# Edits to a nanobody against a Streptomyces DUF4326 domain-containing protein

Target sequence: MTVVCLKGRRDDPEIKDVVYVGRPMYQGGWHLAGHLLANPFKVGKHGTAEDVVAKYRVWLDQHRDLVARELPRLKGQRLGCWCPEGEPCHARVLAELADAAEVTP

Starting nanobody (VHH): QVQLQESGGGLVQAGGSLRLSCAASGNLSDFNLMGWYRQAPGKERELVASIVKRGITDYADSVKGRFTISRDNAKNTVYLQMNSLKPEDTAVYYCAASWSLVYRVGGPRERDFEYWGQGTQVTVSS

The predicted pose of the binder on its target:
């Protein structure tokens, strides 16, 4: 699974097929609907990036039915978000979980 | 099993209006992504409009300002209001839906929709 940072790439044709997993984004010429698994926690307001990701993992555990429905649709996809490379990020959590999910024959 | 059925197509003069309806046999409130596609003769099927459960809409450039997508969850129905119709709008129009919102940066892809109607013909004469 690959996580793609979308910052600065609005006009890049290589990202058009990337699945957006963030909150609604309508600034900077973007027109992106929010994903159902978007992180409800914000860095600063809810702590550090590490705190926010930890809260996000708990949130996913509290929403198992939603995760079971949506996570299989992310397997094999490139996931788009705004987080800098190397920083804690909800999209990397989703990629990790989707890669670990068992594929039933 | 969910079934989608389009209605409201027909023949209309250029400049006229039509309202397409798409009735769902399942619980429409569970669909997070709905859309209208069209296929003109000799062309590939293309997205016309999409709407997510929370009311956010997106349109093809060729129809912006003329077409409006909406949904009525109580009636299990999605609508496409088509105004200022042009001969280029002539196509079979398909309703499509998905339980899940897999929204791509370039907009929804045809393969992301799980359910499809059989289509309704719209013909715009000059």
């Amino acid at each position: 699974m690959t996580v793609v940072c979308l910052k600065g790439r609005r006009d890049d044709p290589e990202i058009k097929d990337v699945v957006y997993v963030g909150r609604p984004m309508y600034q900077g010429g973007w027109h992106l609907a929010g994903h159902l698994l978007a992180n409800p926690f914000k860095v600063g307001k809810h702590g550090t990036a590490e705190d926010v990701v930890a809260k996000y993992r708990v949130w996913l555990d509290q929403h198992r039915d939603l995760v079971a429905r949506e996570l299989p649709r992310l397997k094999g996809q490139r996931l788009g978000c705004w987080c800098p490379e190397g920083e804690p990020c909800h999209a990397r959590v989703l990629a990790e979980l989707a890669d670990a999910a068992e594929v039933t024959p | 099993q969910v079934q989608l059925q389009e209605s409201g197509g027909g023949l209309v003069q250029a400049g006229g209006s039509l309202r397409l309806s798409c009735a769902a046999s399942g619980n429409l409130s569970d669909f997070n992504l709905m859309g209208w596609y069209r296929q003109a003769p000799g062309k590939e099927r293309e997205l016309v409009a999409s709407i997510v459960k929370r009311g956010i809409t997106d349109y093809a450039d060729s129809v912006k300002g003329r077409f409006t997508i909406s949904r009525d969850n109580a009636k299990n129905t999605v609508y496409l209001q088509m105004n200022s119709l042009k001969p280029e709008d002539t196509a079979v129009y398909y309703c499509a839906a998905s339980w899940s919102l897999v929204y791509r940066v370039g907009g929804p892809r045809e393969r992301d929709f799980e359910y499809w109607g059989q289509g309704t013909q719209v013909t715009v004469s000059s």

The site comprised target loop residues, including D17–Y20, Y26 and H31–L36, and helical residues, including K16, E70 and R73. The nanobody's CDR3 paired backbone to backbone with target K16, V18 and Y20 and formed salt bridges with D17 and R73, while CDR2 lay against Y26, H31 and A33.

All structures and binding outcomes here were computed, not measured. Numbering is sequential along each chain. Each candidate was made from, and compared with, the incumbent, the best design so far.

## S100D and R104G

With S100D and R104G in CDR3, predicted affinity was essentially unchanged, and the starting design remained the incumbent. D100 formed a salt bridge with target R73 but sat near the like-charged E70. G104 gave up arginine's bonds to target D17 and Q77, while new backbone hydrogen bonds appeared nearby. Gains and losses may have cancelled.

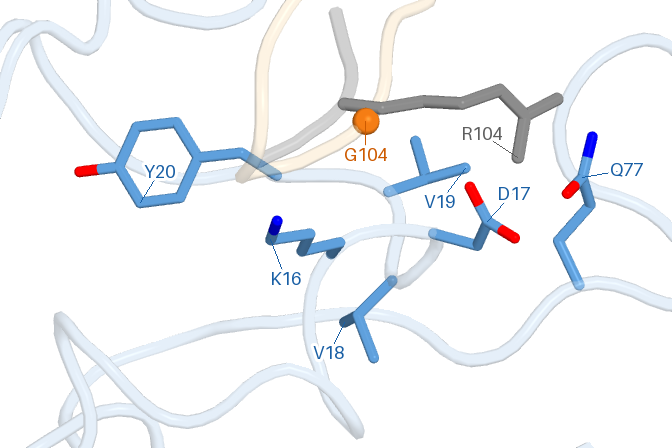
R104G near target D17, V19 and Q77, with the old side chain gray, the new one orange and target residues blue. Throughout, dashed lines are the polar contacts of just the one model drawn; the discussion ignores those that don't recur across predictions.

## R104K

R104K alone weakened predicted binding and was dropped. Arginine had bonded to target D17 and Q77 and rested against V19; the lysine candidate could not be placed reliably. Lysine keeps the charge without the broad guanidinium group, but that is an incomplete explanation, since glycine had been tolerated alongside S100D.

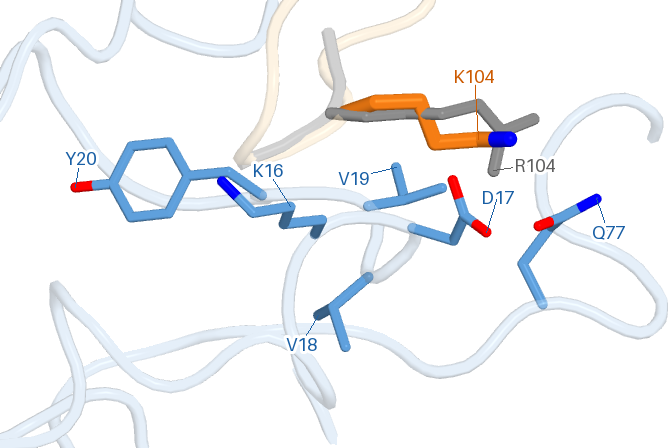
R104K with target D17, V19 and Q77.

## N32Q and V102I

Predicted affinity rose with N32Q in CDR1 and V102I in CDR3, and this candidate became the incumbent. Q32 still touched target L36, and I102 still lay against V19 and R73. Each side chain gained a carbon and may have fitted more snugly, though neither edit was isolated.

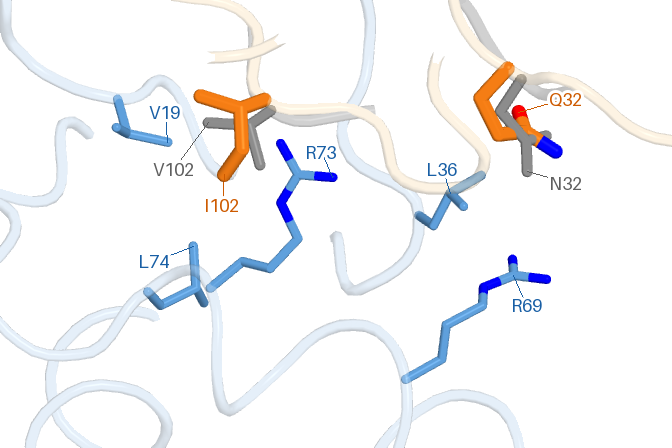
V102I and N32Q with target V19, L36 and R73.

## S100D and G106E

Combining S100D and G106E in CDR3 was computed to be strongly unfavorable, and the incumbent stood. S100 had hydrogen-bonded to target R73, and G106 to the K16 backbone; no dependable binding geometry remained. Because D100 had been tolerated in another pairing, replacing the small, flexible glycine was the likelier cause.

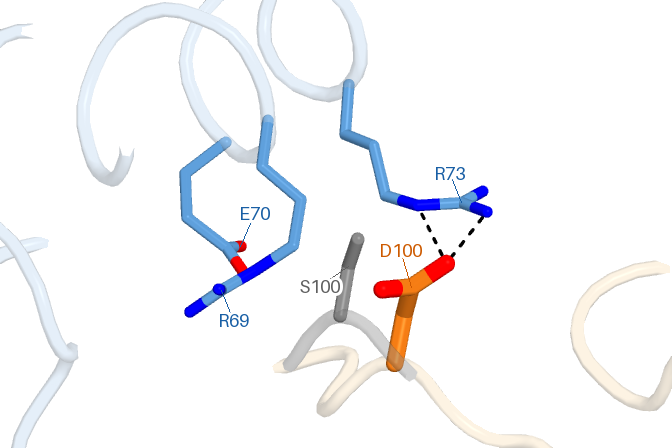
S100D with target R69, E70 and R73.

## W99E

W99E in CDR3 increased predicted affinity and was carried forward. Tryptophan had only grazed target R69 and E70, glutamate only grazed E70, and binder S100 lost its hydrogen bond to R73. These contacts did not explain the gain, although shedding a bulky, little-used ring may have helped.

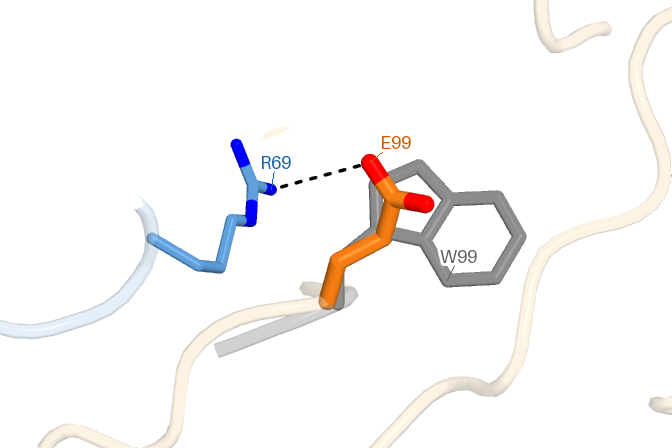
W99E beside target R69.

## E99R and L101P

Predicted affinity fell sharply with E99R and L101P, which were discarded. R99 made no lasting target contact. The L101 backbone had hydrogen-bonded to target H35 and E70, whereas proline, which has no amide hydrogen and constrains the chain, touched L36 instead. Several CDR2 contacts also disappeared.

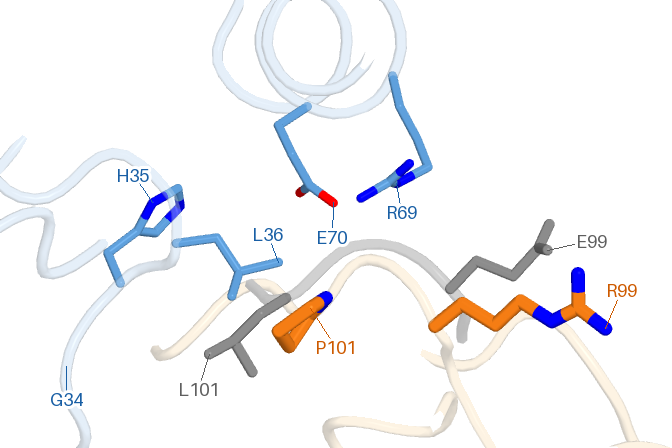
L101P and E99R with target H35, L36, R69 and E70.

## E99L and L101P

Pairing E99L with L101P also made predicted binding much weaker, leaving the incumbent in place. L99, like glutamate, merely brushed target E70. P101 again traded the backbone bonds for contact with L36, and CDR2 lost its hydrogen bonds to H31. The repeated pattern pointed to the proline.

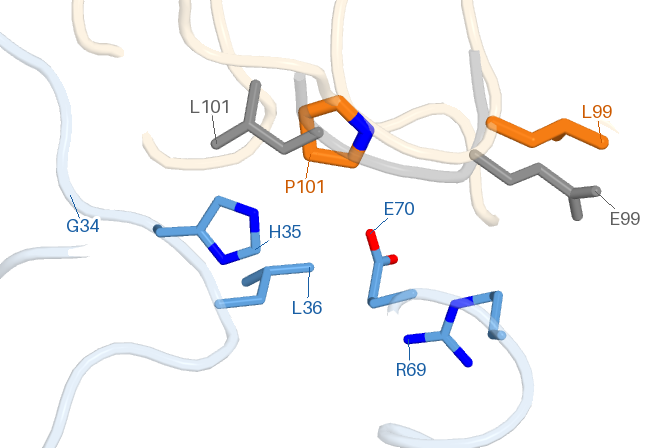
L101P and E99L with target H35, L36 and E70.

## D58Q and R111N

D58Q in CDR2 and R111N in CDR3 were together predicted to be very harmful and were not kept. D58 had hydrogen-bonded to target H31, and R111 had formed a salt bridge with D17. Neither neutral amide held a contact, and binder I56 and T57 also let go of H31.

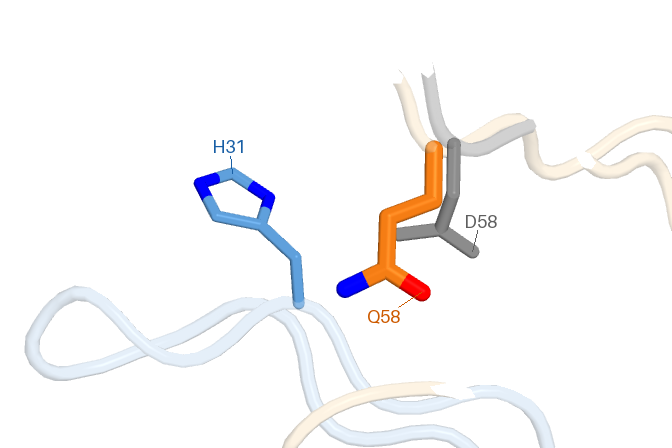
D58Q beside target H31.

## L101I

L101I alone caused a large decrease in predicted affinity, so leucine stayed. Isoleucine touched target L36 but lost the backbone bonds to H35 and E70, and binder Q32 lost its contact with L36. The two isomers are similarly hydrophobic, suggesting that side-chain shape helped position the backbone.

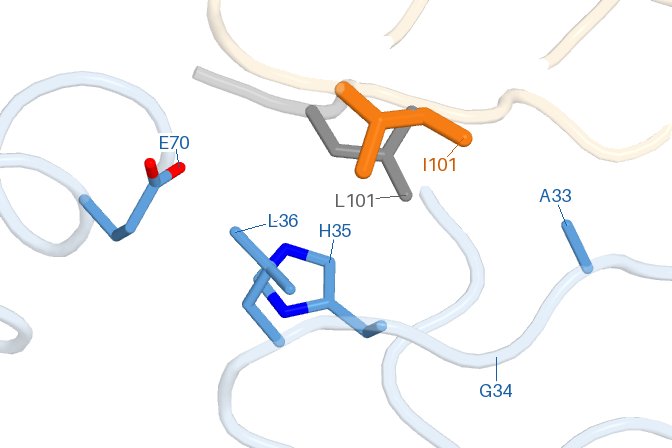
L101I with target H35, L36 and E70.

## S98E and R111K

With S98E and R111K in CDR3, predicted binding was weaker, and the incumbent was retained. E98 turned a hydrogen bond with target R73 into a salt bridge, but the shorter K111 lost arginine's salt bridge with D17. That loss may have outweighed the gain, though the effects were not separated.

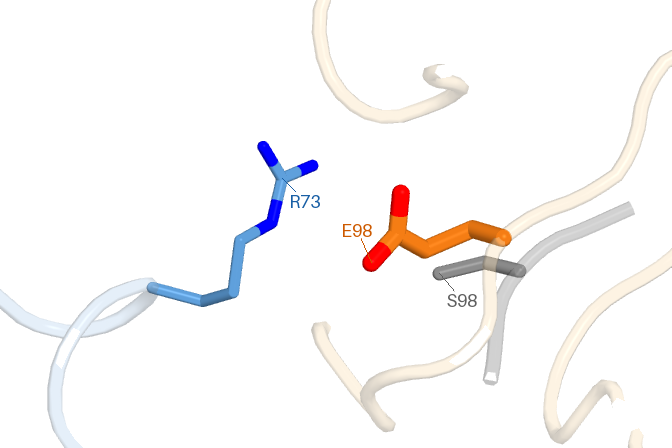
S98E beside target R73.

## V52L and D112Y

V52L in CDR2 with D112Y in CDR3 lowered predicted affinity steeply and was set aside. V52 had rested on target A33, and the D112 backbone had bonded to R73. Either larger side chain might have disturbed the fit, but the modelled complex was too uncertain to say which.

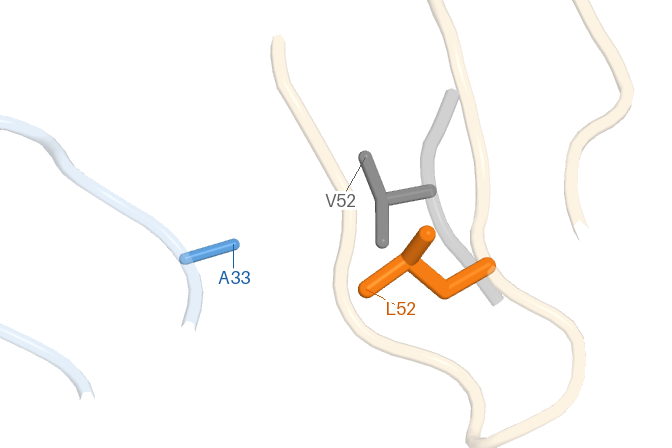
V52L beside target A33.

## R104K in the current incumbent

On this background, R104K was computed to be highly unfavorable and was rejected. Arginine had lain along target D17, V18 and V19 and hydrogen-bonded to Q77 and the D17 backbone. Lysine again yielded no reliable placement, so positive charge alone apparently did not suffice.

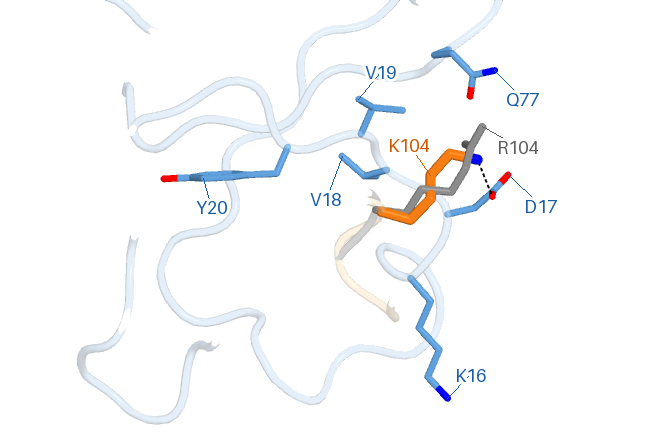
R104K with target D17, V18, V19 and Q77.

## L101E and I102F

Predicted affinity decreased markedly with L101E and I102F, and neither was adopted. E101 lost the backbone bonds to target H35 and E70, whose negative charge may have repelled it. F102 kept contact with V19 and R73 and reached Q77. CDR2 loosened around H31, as it had with proline at 101.

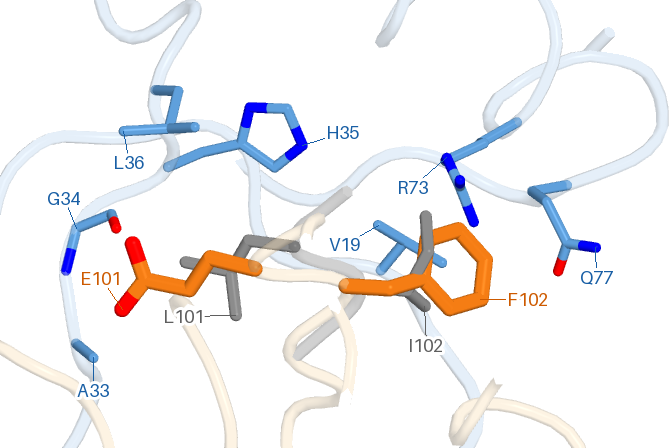
L101E and I102F with target V19, H35, R73 and Q77.

## Y103W and G106V

Y103W and G106V in CDR3 were jointly predicted to be harmful, so the incumbent continued. W103 kept its hydrogen bonds to target Y20 and H31 but no longer nestled against H31. V106 kept the backbone bond to K16 and added packing there. Binder I56 lost contact with H31–A33, perhaps displaced by the larger ring.

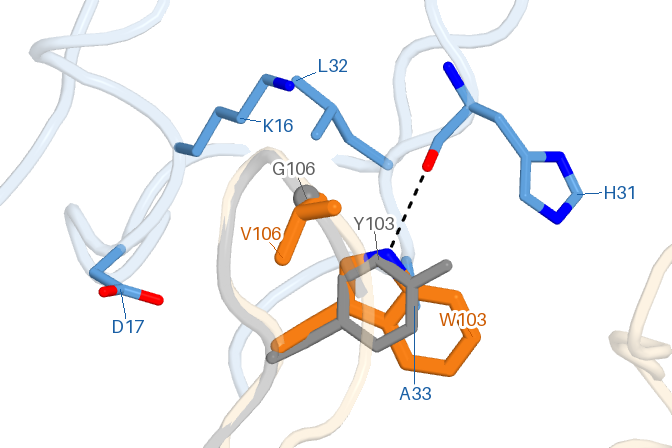
Y103W and G106V with target K16, H31, L32 and A33.

## R111F

Predicted affinity fell with R111F, and arginine was kept. Phenylalanine could not replace the salt bridge to target D17 and made no persistent contact, while binder L101 lost its bond to H35. This single edit supported a role for the ion pair also lost with asparagine and lysine.

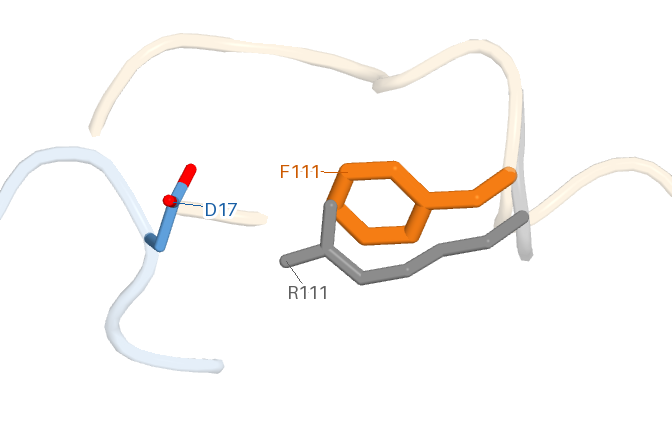
R111F beside target D17.

## I56G and I102V

I56G in CDR2, with the reversion I102V, gave far weaker predicted binding and was not retained. I56 had covered target Y26, H31, L32 and A33, whereas glycine scarcely reached Y26. V102 kept the same partners as isoleucine, so the lost CDR2 packing was probably the larger cost.

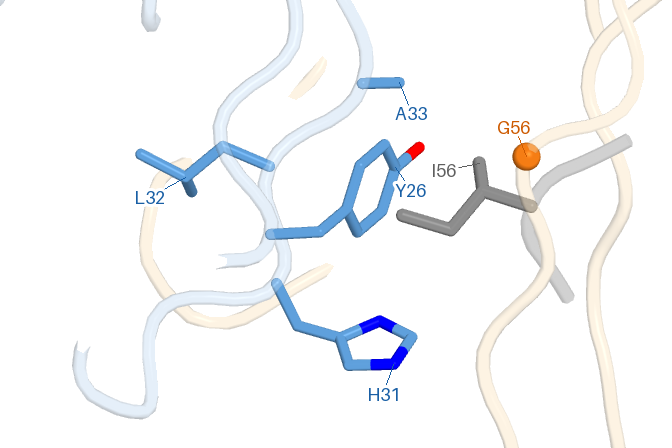
I56G with target Y26, H31, L32 and A33.

## E99L and R109S

E99L with R109S in CDR3 was predicted to be harmless but did not displace the incumbent. Position 99 remained marginal to target E70, and S109 gave up a salt bridge with D17. Both charges thus seemed dispensable, further implicating proline in the earlier losses with L101P.

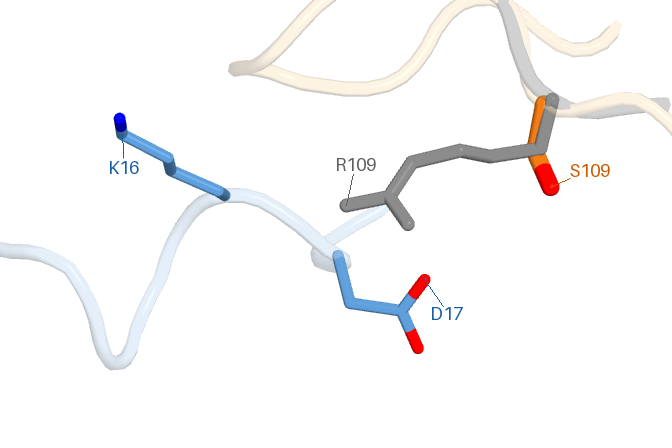
R109S with target K16 and D17.

## I56P and F113Y

Predicted binding was stronger with I56P in CDR2 and F113Y in CDR3, giving a new incumbent. P56 stayed against target Y26, H31 and A33, though not L32, and its ring may have stiffened the loop. Neither aromatic at 113 engaged the target consistently. Binder S100 regained its hydrogen bond to R73, and R109 bonded to the K16 backbone. Neither edit could be credited alone.

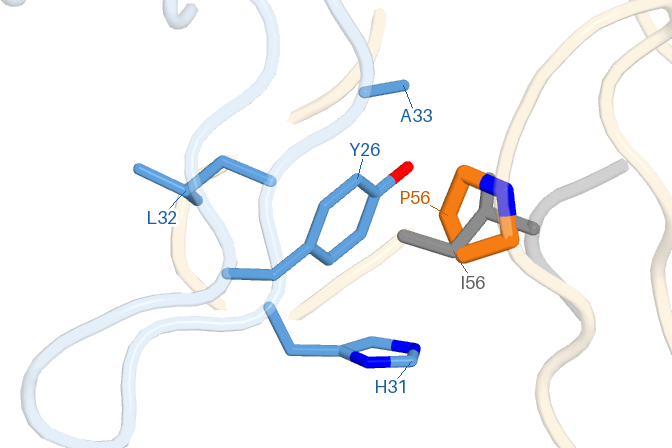
I56P with target Y26, H31, L32 and A33.

## The resulting design

The best design carried N32Q, I56P, W99E, V102I and F113Y. Its predicted binding was much stronger than the starting design's, and its interface was modelled with confidence.

Final nanobody: QVQLQESGGGLVQAGGSLRLSCAASGNLSDFQLMGWYRQAPGKERELVASIVKRGPTDYADSVKGRFTISRDNAKNTVYLQMNSLKPEDTAVYYCAASESLIYRVGGPRERDYEYWGQGTQVTVSS

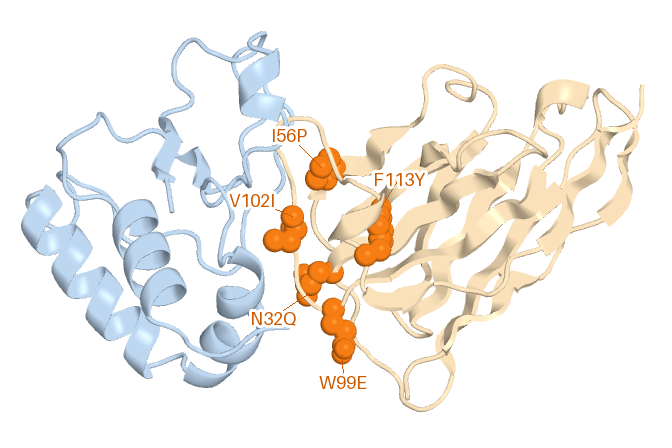
The final complex, with the target pale blue, the binder pale orange and side chains differing from the start as orange spheres.

## What the predictions favored

The predictions favored a CDR3 whose backbone paired with target K16, V18 and Y20 through binder Y103, V105 and G106, with nonpolar I102 and V105 against the adjoining side chains. Leucine was preferred at 101, where every replacement lost the backbone bonds to target H35 and E70. Target D17 was best met by arginine at binder 104 and 111, while R109 seemed expendable. Target R73 was held by the polar binder residues S98, S100 and E114.

In CDR2, the predictions favored a nonpolar side chain such as proline or isoleucine at 56, against target Y26, H31 and A33, with T57 and D58 hydrogen-bonding to H31. At the peripheral position 99, glutamate was preferred to tryptophan, and leucine appeared tolerable.

Edits to avoid were L101I, R104K and R111F, each computed to be unfavorable alone, and probably L101P. Glycine at 56 and added bulk at 52, 103, 106 or 112 also accompanied weaker predicted binding, though only in paired edits.